Interviewer: The target is vertebrate calmodulin 3: QADQLTEEQIAEFKEAFSLFDKDGDGTITTKELGTVMRSLGQNPTEAELQDMINEVDADGNGTIDFPEFLTMMARKMKDTDSEEEIREAFRVFDKDGNGYISAAELRHVMTNLGEKLTDEEVDEMIREADIDGDGQVNYEEFVQMMTAK

The starting antibody, numbered sequentially along each chain, is: VH: QVQLPESGPRLVKPSETLSLTCSVSGESISGELDRFTWIRQHPGKGLEWIGNIYPVGYTQYSPSLKTRLTISIDTSKNQFYLRLNSATAADTAVYYCARSRPQLKSGALIFYFMDVWGQGTTVTVSS VL: DIVMTQSPLSLPVTPGEPASISCRSSQSVVKHKRYSVLDWYLQKPGQSPQLLIYLASNRASGVPDRFSGSGSGTYFTLKISRVEAEDVGVYYCMQSLHTPYTFGQGTKVEIK

Modelled complex:
């Protein structure tokens, strides 16, 4: 999994990890994970952070060594790459580049790429997003939801 | 069939730099998660951990040696190195290199243990 | 620094009899509430150390089943069910949870 990172990404992660690696002992605390990720320009939700911590320290009292951190970040980057692919699918219909597409176009993308969602789930999400009833929907929040675990 | 011969001068003068090379044969050291280690053993004494290096160059050093210690790696030559500056008689020891492969347990949890050791090389620091 | 204390430091044995070595750490060496990051190494006379047991209880590849490890937290035991002549040497426990990684003093096992 860490083998899917570029050399530039690994160097960036090494630098960030080393800033929090107390006295060079090769670890950071699980409490520091969020701060390290934010220093790398990431903005994980609290739920995402807890899921990542549970991979190495279910009780939240432990440490993360550098190979574990690389593995965690590689998985996170893979999810982000998937997010960009989905965003591009929506962007095909966004002729003006303003982040909005019609509800019908949004439904089309979500049903083709969001294989885990039922038609009823899609309908509910579209109803919530089209608050103004103008037929145009901001698709960024749907990108986030389609890549959610 | 992985082997880790250590090499370098067997006699080092005080104040000079102790430099050793560990050559890895039978396997490539370009694996991102592998870990390579230097250990030493003073005459008639037990084992002392010196430090680790990962192929990406991240290091962990013994605090007692940290100010004098550099561990480096050259994946293109399949070698990693020990440099210990300002050597003293207290640095006289047998020096071992070792390799650990990662053992993944679940999620991102990884453990290491030194499953391959070099044969050791004796370094004497004396005038 | 985590201090690893072995007992006994010298263990004369008769071939065919059992042997037991203890290792105590000054702090818990448990990671993820489940794994004791404690290994055992054997250094036979004139040789490099070799891995016997990893994570307290797992036998390394090629190690005979007469060797077993047990314990968790701060107290660990290596047992040899029937000592053979080839088992002589110095046994070390090692923790690698927290730097500096540290070894016990060693237990010298020798034939009476």
């Amino acid at each position: 999994q860490a083998d899917q990172l570029t050399e530039e990404q690994i160097a960036e992660f090494k630098e960030a990890f080393s800033l929090f690696d107390k006295d060079g002992d090769g670890t950071i605390t699980t409490k520091e994970l969020g701060t390290v990720m934010r220093s790398l320009g990431q903005n994980p939700t609290e739920a995402e952070l807890q899921d990542m911590i549970n991979e190495v320290d279910a009780d939240g009292n432990g440490t993360i060594d550098f190979p574990e951190f690389l593995t965690m970040m590689a998985r996170k980057m893979k999810d982000t790459d998937s997010e960009e692919e989905i965003r591009e699918a929506f962007r095909v219909f966004d002729k003006d580049g303003n982040g909005y597409i019609s509800a019908a176009e949004l439904r089309h993308v979500m049903t083709n790429l969001g294989e885990k969602l039922t038609d009823e789930e899609v309908d509910e999400m579209i109803r919530e997003a089209d608050i103004d009833g103008d037929g145009q929907v901001n698709y960024e929040e749907f990108v986030q939801m389609m890549t959610a675990k | 069939q992985v082997q880790l011969p250590e090499s370098g001068p067997r006699l080092v003068k005080p104040s000079e730099t102790l430099s050793l090379t560990c050559s890895v044969s039978g396997e490539s050291i370009s694996g991102e998660l592998d870990r390579f280690t230097w250990i030493r053993q003073h005459p008639g004494k037990g084992l002392e951990w010196i430090g680790n290096i990962y192929p990406v160059g991240y290091t962990q050093y013994s605090p007692s040696l940290k100010t004098r210690l550099t561990i480096s790696i050259d994946t293109s030559k399949n070698q990693f190195y020990l440099r210990l500056n300002s050597a003293t008689a207290a640095d006289t020891a047998v020096y071992y290199c070792a390799r650990s492969r990662p053992q993944l347990k679940s999620g991102a949890l990884i453990f290491y243990f030194m499953d391959v050791w070099g044969q050791g090389t004796t370094v004497t620091v004396s005038s | 620094d985590i201090v690893m204390t072995q007992s006994p430091l010298s263990l004369p044995v008769t071939p065919g009899e059992p042997a037991s070595i203890s290792c105590r750490s000054s702090q818990s060496v448990v990671k993820h509430k489940r794994y004791s990051v404690l290994d055992w190494y054997l250094q036979k006379p004139g040789q490099s150390p070799q891995l016997l047991i990893y994570l307290a209880s797992n036998r390394a590849s090629g190690v005979p089943d007469r060797f077993s490890g047990s314990g968790s937290g701060t107290y660990f035991t290596l047992k040899i069910s029937r000592v053979e002549a080839e088992d002589v040497g110095v046994y070390y426990c090692m923790q690698s949870l927290h730097t500096p990684y540290t070894f016990g003093q060693g237990t010298k096992v020798e034939i009476k």

Designer: Every structure and effect here comes from a prediction model's assessment of the interface, with nothing measured in a lab.

Interviewer: What happens with heavy Glu32Val, Gln60Arg and Leu109Ile, plus light Lys33His?

Designer: The calculation favors this mutant, and it becomes the baseline. In CDR-H2, heavy Arg60 keeps the glutamine's contacts with target Asp25 and Gly26, adding a salt bridge to Asp21 and a hydrogen bond to the Gly24 backbone. A positive charge plausibly suits that acidic loop, although heavy Tyr58 loses its own bond to Asp21.

Heavy Val32 extends its packing from target Ile10 to Ala2 and Asp3, and heavy Ile109 still rests on target Val56. Light His33 trades contact with target Asp59 for a hydrogen bond to Asp57. No single mutation can take the credit.

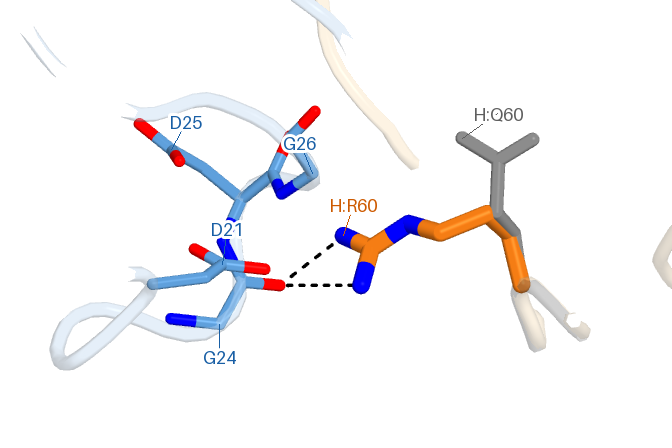
Heavy Gln60Arg near target Asp21, Gly24, Asp25 and Gly26, with the old binder laid onto the new pose, the old side chain gray, the new orange and the target blue. In every panel, a dashed line is a polar contact in that particular model; the discussion ignores those that don't recur across predictions.

Interviewer: What about heavy Leu33Phe, Leu104Arg and Gly107Arg?

Designer: They are strongly disfavored, and the model finds no reliable binding arrangement. In the baseline, heavy Leu33 in CDR-H1 packs against target Ala2, Pro67 and Leu70. In CDR-H3, Leu104 grazes target Arg75 and the Gly107 backbone bonds to it. Arginines there might repel Arg75, or the phenylalanine might crowd its site.

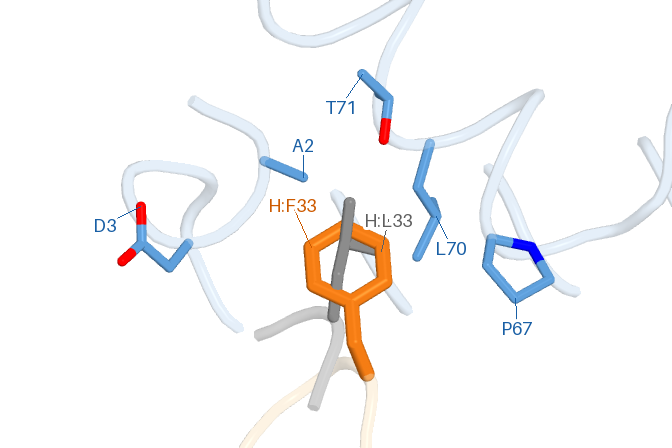
Heavy Leu33Phe with target Ala2, Asp3, Pro67, Leu70 and Thr71.

Interviewer: And heavy Tyr58Ile, Leu104Trp and Ile109Trp?

Designer: The calculation heavily disfavors them, again without a dependable pose. The mutant removes the ring that lies against target Lys14, Phe17 and Phe66, while putting bulky tryptophans near target Arg75 and Val56. Either lost packing or crowding could be responsible.

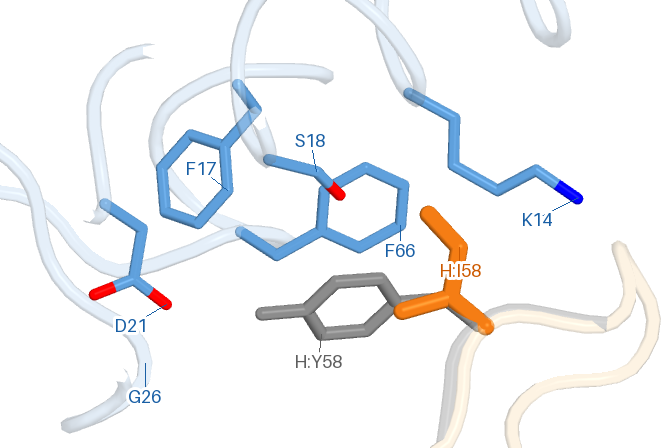
Heavy Tyr58Ile laid onto the earlier design's pose, near target Lys14, Phe17, Asp21 and Phe66.

Interviewer: How does heavy Tyr112Ile fare alone?

Designer: It is strongly disfavored. Both side chains at this CDR-H3 position touch target Pro67, and the shifts elsewhere don't clearly explain the drop. Aromatic rings stack well on proline, so a branched side chain may be a poor substitute.

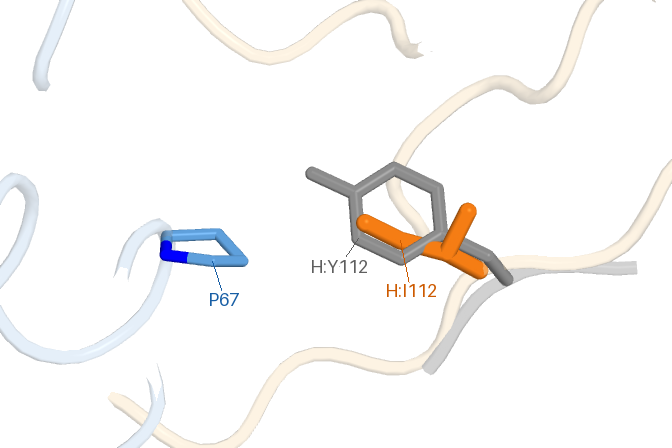
Heavy Tyr112Ile beside target Pro67.

Interviewer: What does heavy Gly57Asn do?

Designer: The calculation favors it, so it joins the baseline. Glycine and asparagine alike only brush target Lys14, which leaves the gain unexplained by contacts. An effect on the shape of CDR-H2 is one possibility.

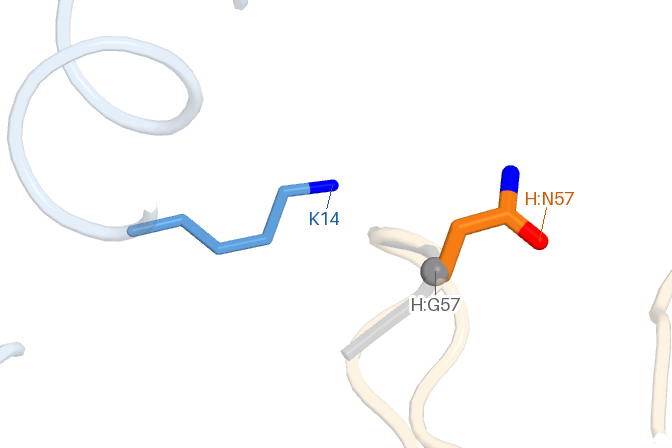
Heavy Gly57Asn beside target Lys14.

Interviewer: How about heavy Gly107Gln and Ile110Lys with light Lys31His?

Designer: That combination is sharply disfavored and cannot be placed with confidence. In the baseline, light Lys31 in CDR-L1 forms salt bridges with target Asp65 and Glu68, which a mostly neutral histidine would struggle to keep. The mutant also puts a charge where heavy Ile110 packs on target Pro67, and enlarges the glycine bonded to target Arg75.

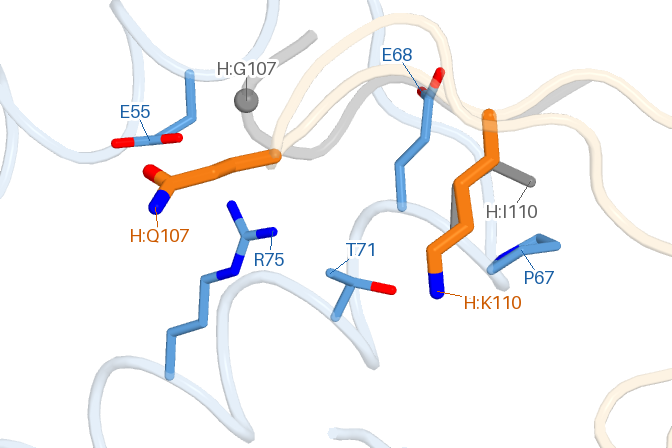
Heavy Ile110Lys and Gly107Gln laid onto the earlier design's pose, near target Glu55, Pro67, Glu68, Thr71 and Arg75.

Interviewer: And heavy Leu33Phe with Arg60Tyr and Ala108Lys?

Designer: The calculation disfavors these by a wide margin, offering no trustworthy pose. Heavy position 60 loses its charge beside the acidic loop, and a long lysine replaces the small alanine against target Thr71. Leu33Phe has now appeared in two disfavored mutants, but without being isolated.

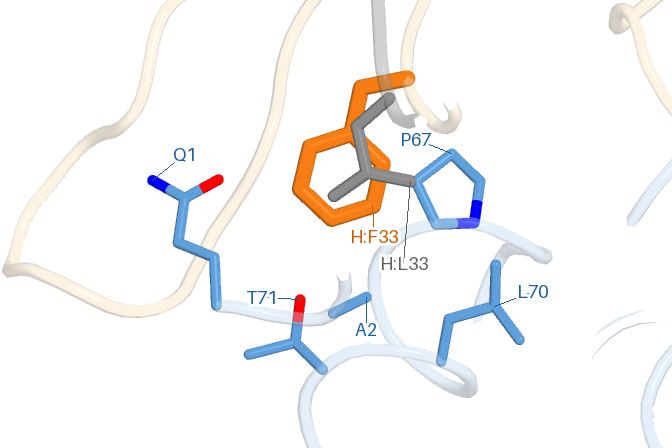
Heavy Leu33Phe with target Gln1, Ala2, Pro67, Leu70 and Thr71.

Interviewer: What comes of heavy Val56Ile, Leu104His and Ser106Gly?

Designer: They are favored by the calculation, and all three enter the baseline. Heavy Ile56 retains valine's packing on target Ile10 and Phe66 and its backbone bond to Lys14, perhaps filling that hydrophobic patch better. Heavy position 104 shifts its faint contact from target Arg75 to Gln1, while position 106 still just skims target Glu55.

Elsewhere, heavy Ala108 gains target Met72, but heavy Gly107 loses its bond to Arg75 and heavy Tyr58 leaves Phe17. The source of the gain remains uncertain.

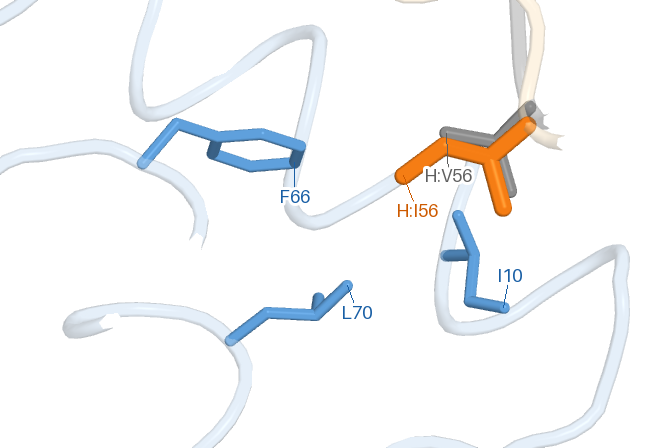
Heavy Val56Ile with target Ile10, Phe66 and Leu70.

Interviewer: What about heavy Tyr54Val, Asn57Gln, Tyr58Val and Ile110Val?

Designer: This mutant is heavily disfavored, with no convincing pose. Heavy Tyr54 and Ile110 normally cover target Pro67, and heavy Tyr58 covers target Lys14 and Phe66. Shrinking them all probably strips away too much packing, while the glutamine's role is unknown.

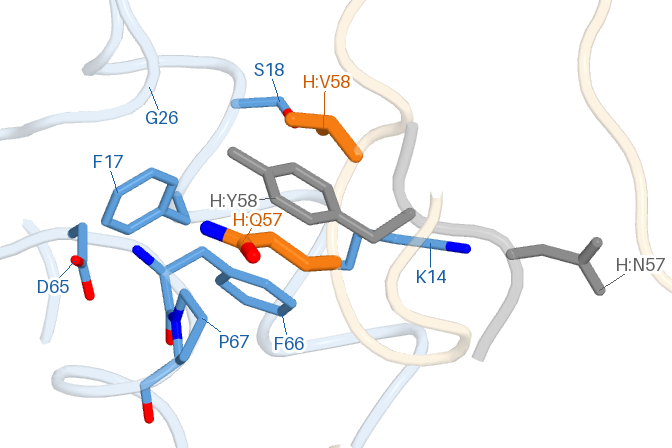
Heavy Tyr58Val and Asn57Gln laid onto the earlier design's pose, near target Lys14, Phe17, Phe66 and Pro67.

Interviewer: And heavy Ser30Tyr, Tyr54Phe and Asn57Phe with light Lys31Gln?

Designer: The calculation strongly disfavors them and settles on no arrangement. Glutamine cannot make light Lys31's salt bridges to target Asp65 and Glu68, a plausible cost. However, large rings also arrive at heavy positions that only grazed target Asp3 and Lys14, and the ring on target Pro67 loses its hydroxyl.

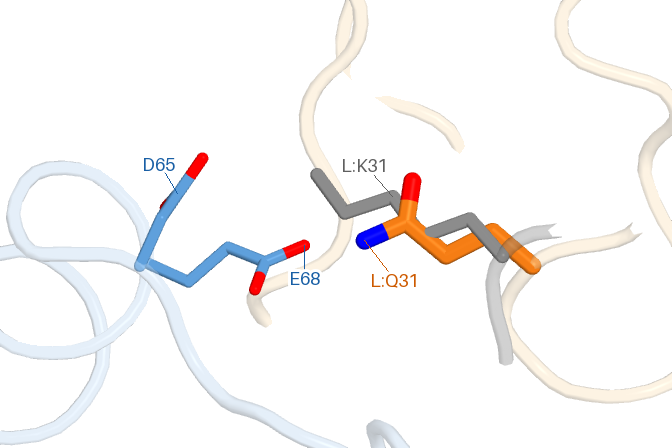
Light Lys31Gln with target Asp65 and Glu68.

Interviewer: What does heavy Tyr58Ile do by itself?

Designer: Even alone it is strongly disfavored. Isoleucine still reaches target Lys14 and Phe66, so touching the same neighbors is evidently not enough.

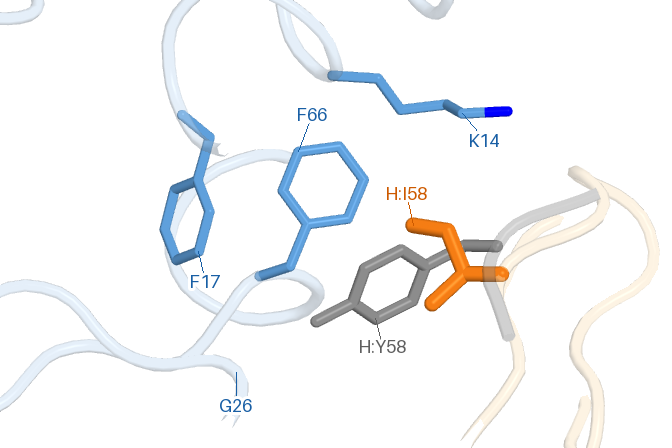
Heavy Tyr58Ile with target Lys14, Phe17, Gly26 and Phe66.

Interviewer: And heavy Tyr58Phe?

Designer: The calculation strongly disfavors that too. Phenylalanine keeps target Lys14 and Phe66 and adds Phe17 and Gly26, while light Thr99 gains hydrogen bonding to target Asp25. These contacts don't account for the loss. Tyrosine's hydroxyl seems to matter, although it has no steady hydrogen bond to the target in this baseline.

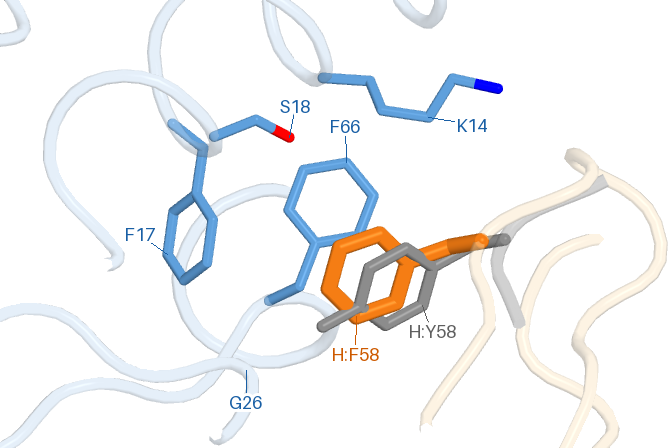
Heavy Tyr58Phe with target Lys14, Phe17, Ser18, Gly26 and Phe66.

Interviewer: How does heavy Ile56Tyr fare?

Designer: It is disfavored, though less severely. Tyrosine preserves the contacts with target Ile10, Phe66 and Lys14 and also reaches Leu70, while light His32 slips off target Glu68. Since valine and isoleucine both occur here in favored mutants, the patch may prefer a compact, branched side chain.

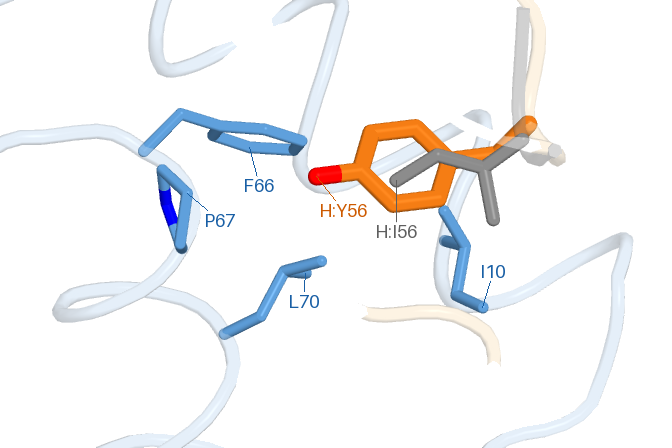
Heavy Ile56Tyr with target Ile10, Phe66, Pro67 and Leu70.

Interviewer: What about heavy Arg101Asn?

Designer: The calculation is essentially indifferent, and the baseline keeps arginine. Neither residue at this CDR-H3 position touches the target consistently. Heavy Ala108 loses contact with target Met72, at no apparent cost.

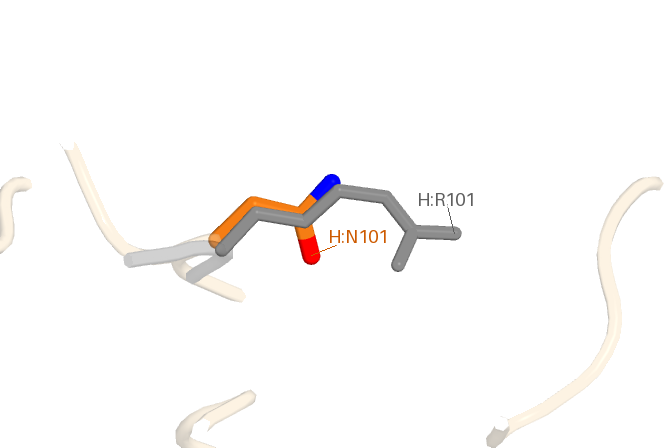
Heavy Arg101Asn, with no target residue close enough to be drawn.

Interviewer: And heavy Tyr58Gly and Gly107Asn with light Thr99Asn?

Designer: They are heavily disfavored. Heavy Gly58 gives up target Phe66 and hardly reaches Lys14, and light position 99 loses its faint contact with target Asp25. Heavy Asn107 gains a hydrogen bond to target Glu55 and packs on Arg75, but heavy Ala108 loses its backbone bond to Glu55 and heavy Arg60 loosens its hold on the acidic loop. Given the single mutants, losing Tyr58 is a likely contributor.

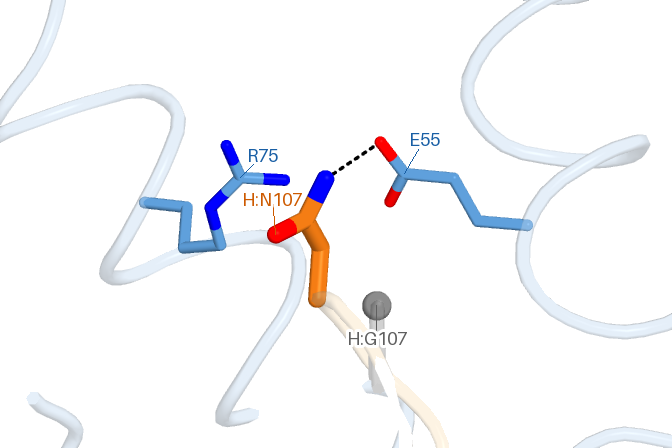
Heavy Gly107Asn with target Glu55 and Arg75.

Interviewer: Which design comes out best overall?

Designer: It carries heavy Glu32Val, Val56Ile, Gly57Asn, Gln60Arg, Leu104His, Ser106Gly and Leu109Ile, plus light Lys33His. The calculation favors it greatly over the start, with moderate confidence in its predicted interface.

Its sequence is: VH: QVQLPESGPRLVKPSETLSLTCSVSGESISGVLDRFTWIRQHPGKGLEWIGNIYPINYTRYSPSLKTRLTISIDTSKNQFYLRLNSATAADTAVYYCARSRPQHKGGAIIFYFMDVWGQGTTVTVSS VL: DIVMTQSPLSLPVTPGEPASISCRSSQSVVKHHRYSVLDWYLQKPGQSPQLLIYLASNRASGVPDRFSGSGSGTYFTLKISRVEAEDVGVYYCMQSLHTPYTFGQGTKVEIK

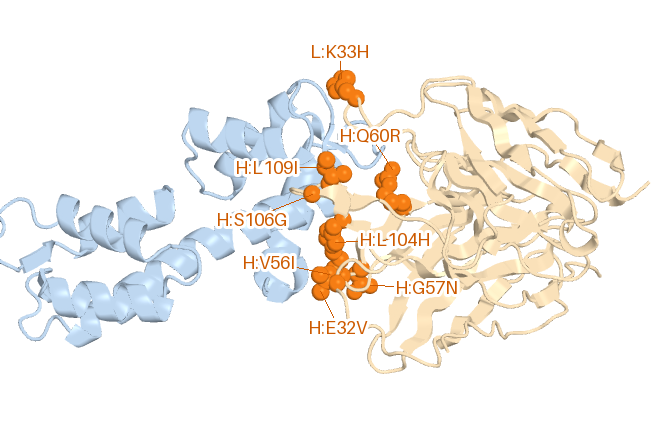
The final complex, with the target pale blue, the binder pale orange and side chains that differ from the start as orange spheres.

Interviewer: What does this target want from a binder?

Designer: The predictions favor close packing around target Ile10, Phe66 and Pro67. The clearest preferences are tyrosine at heavy 58 and 112, a compact, branched residue at heavy 56, and asparagine over glycine at heavy 57. Heavy Leu33, Tyr54 and Ile110 also cover Pro67, while heavy Val32, Ala108 and Ile109 add nonpolar contacts nearby.

Evidence from combined mutations points, less firmly, to positive or hydrogen-bonding partners for the acidic loops: heavy Arg60 by target Gly24 and Asp25, light Lys31 by target Asp65 and Glu68, and light His33 by target Asp57. The predictions argue against replacing heavy Tyr58 or Tyr112, putting a ring at heavy 56, or assuming that extra contacts make a better design.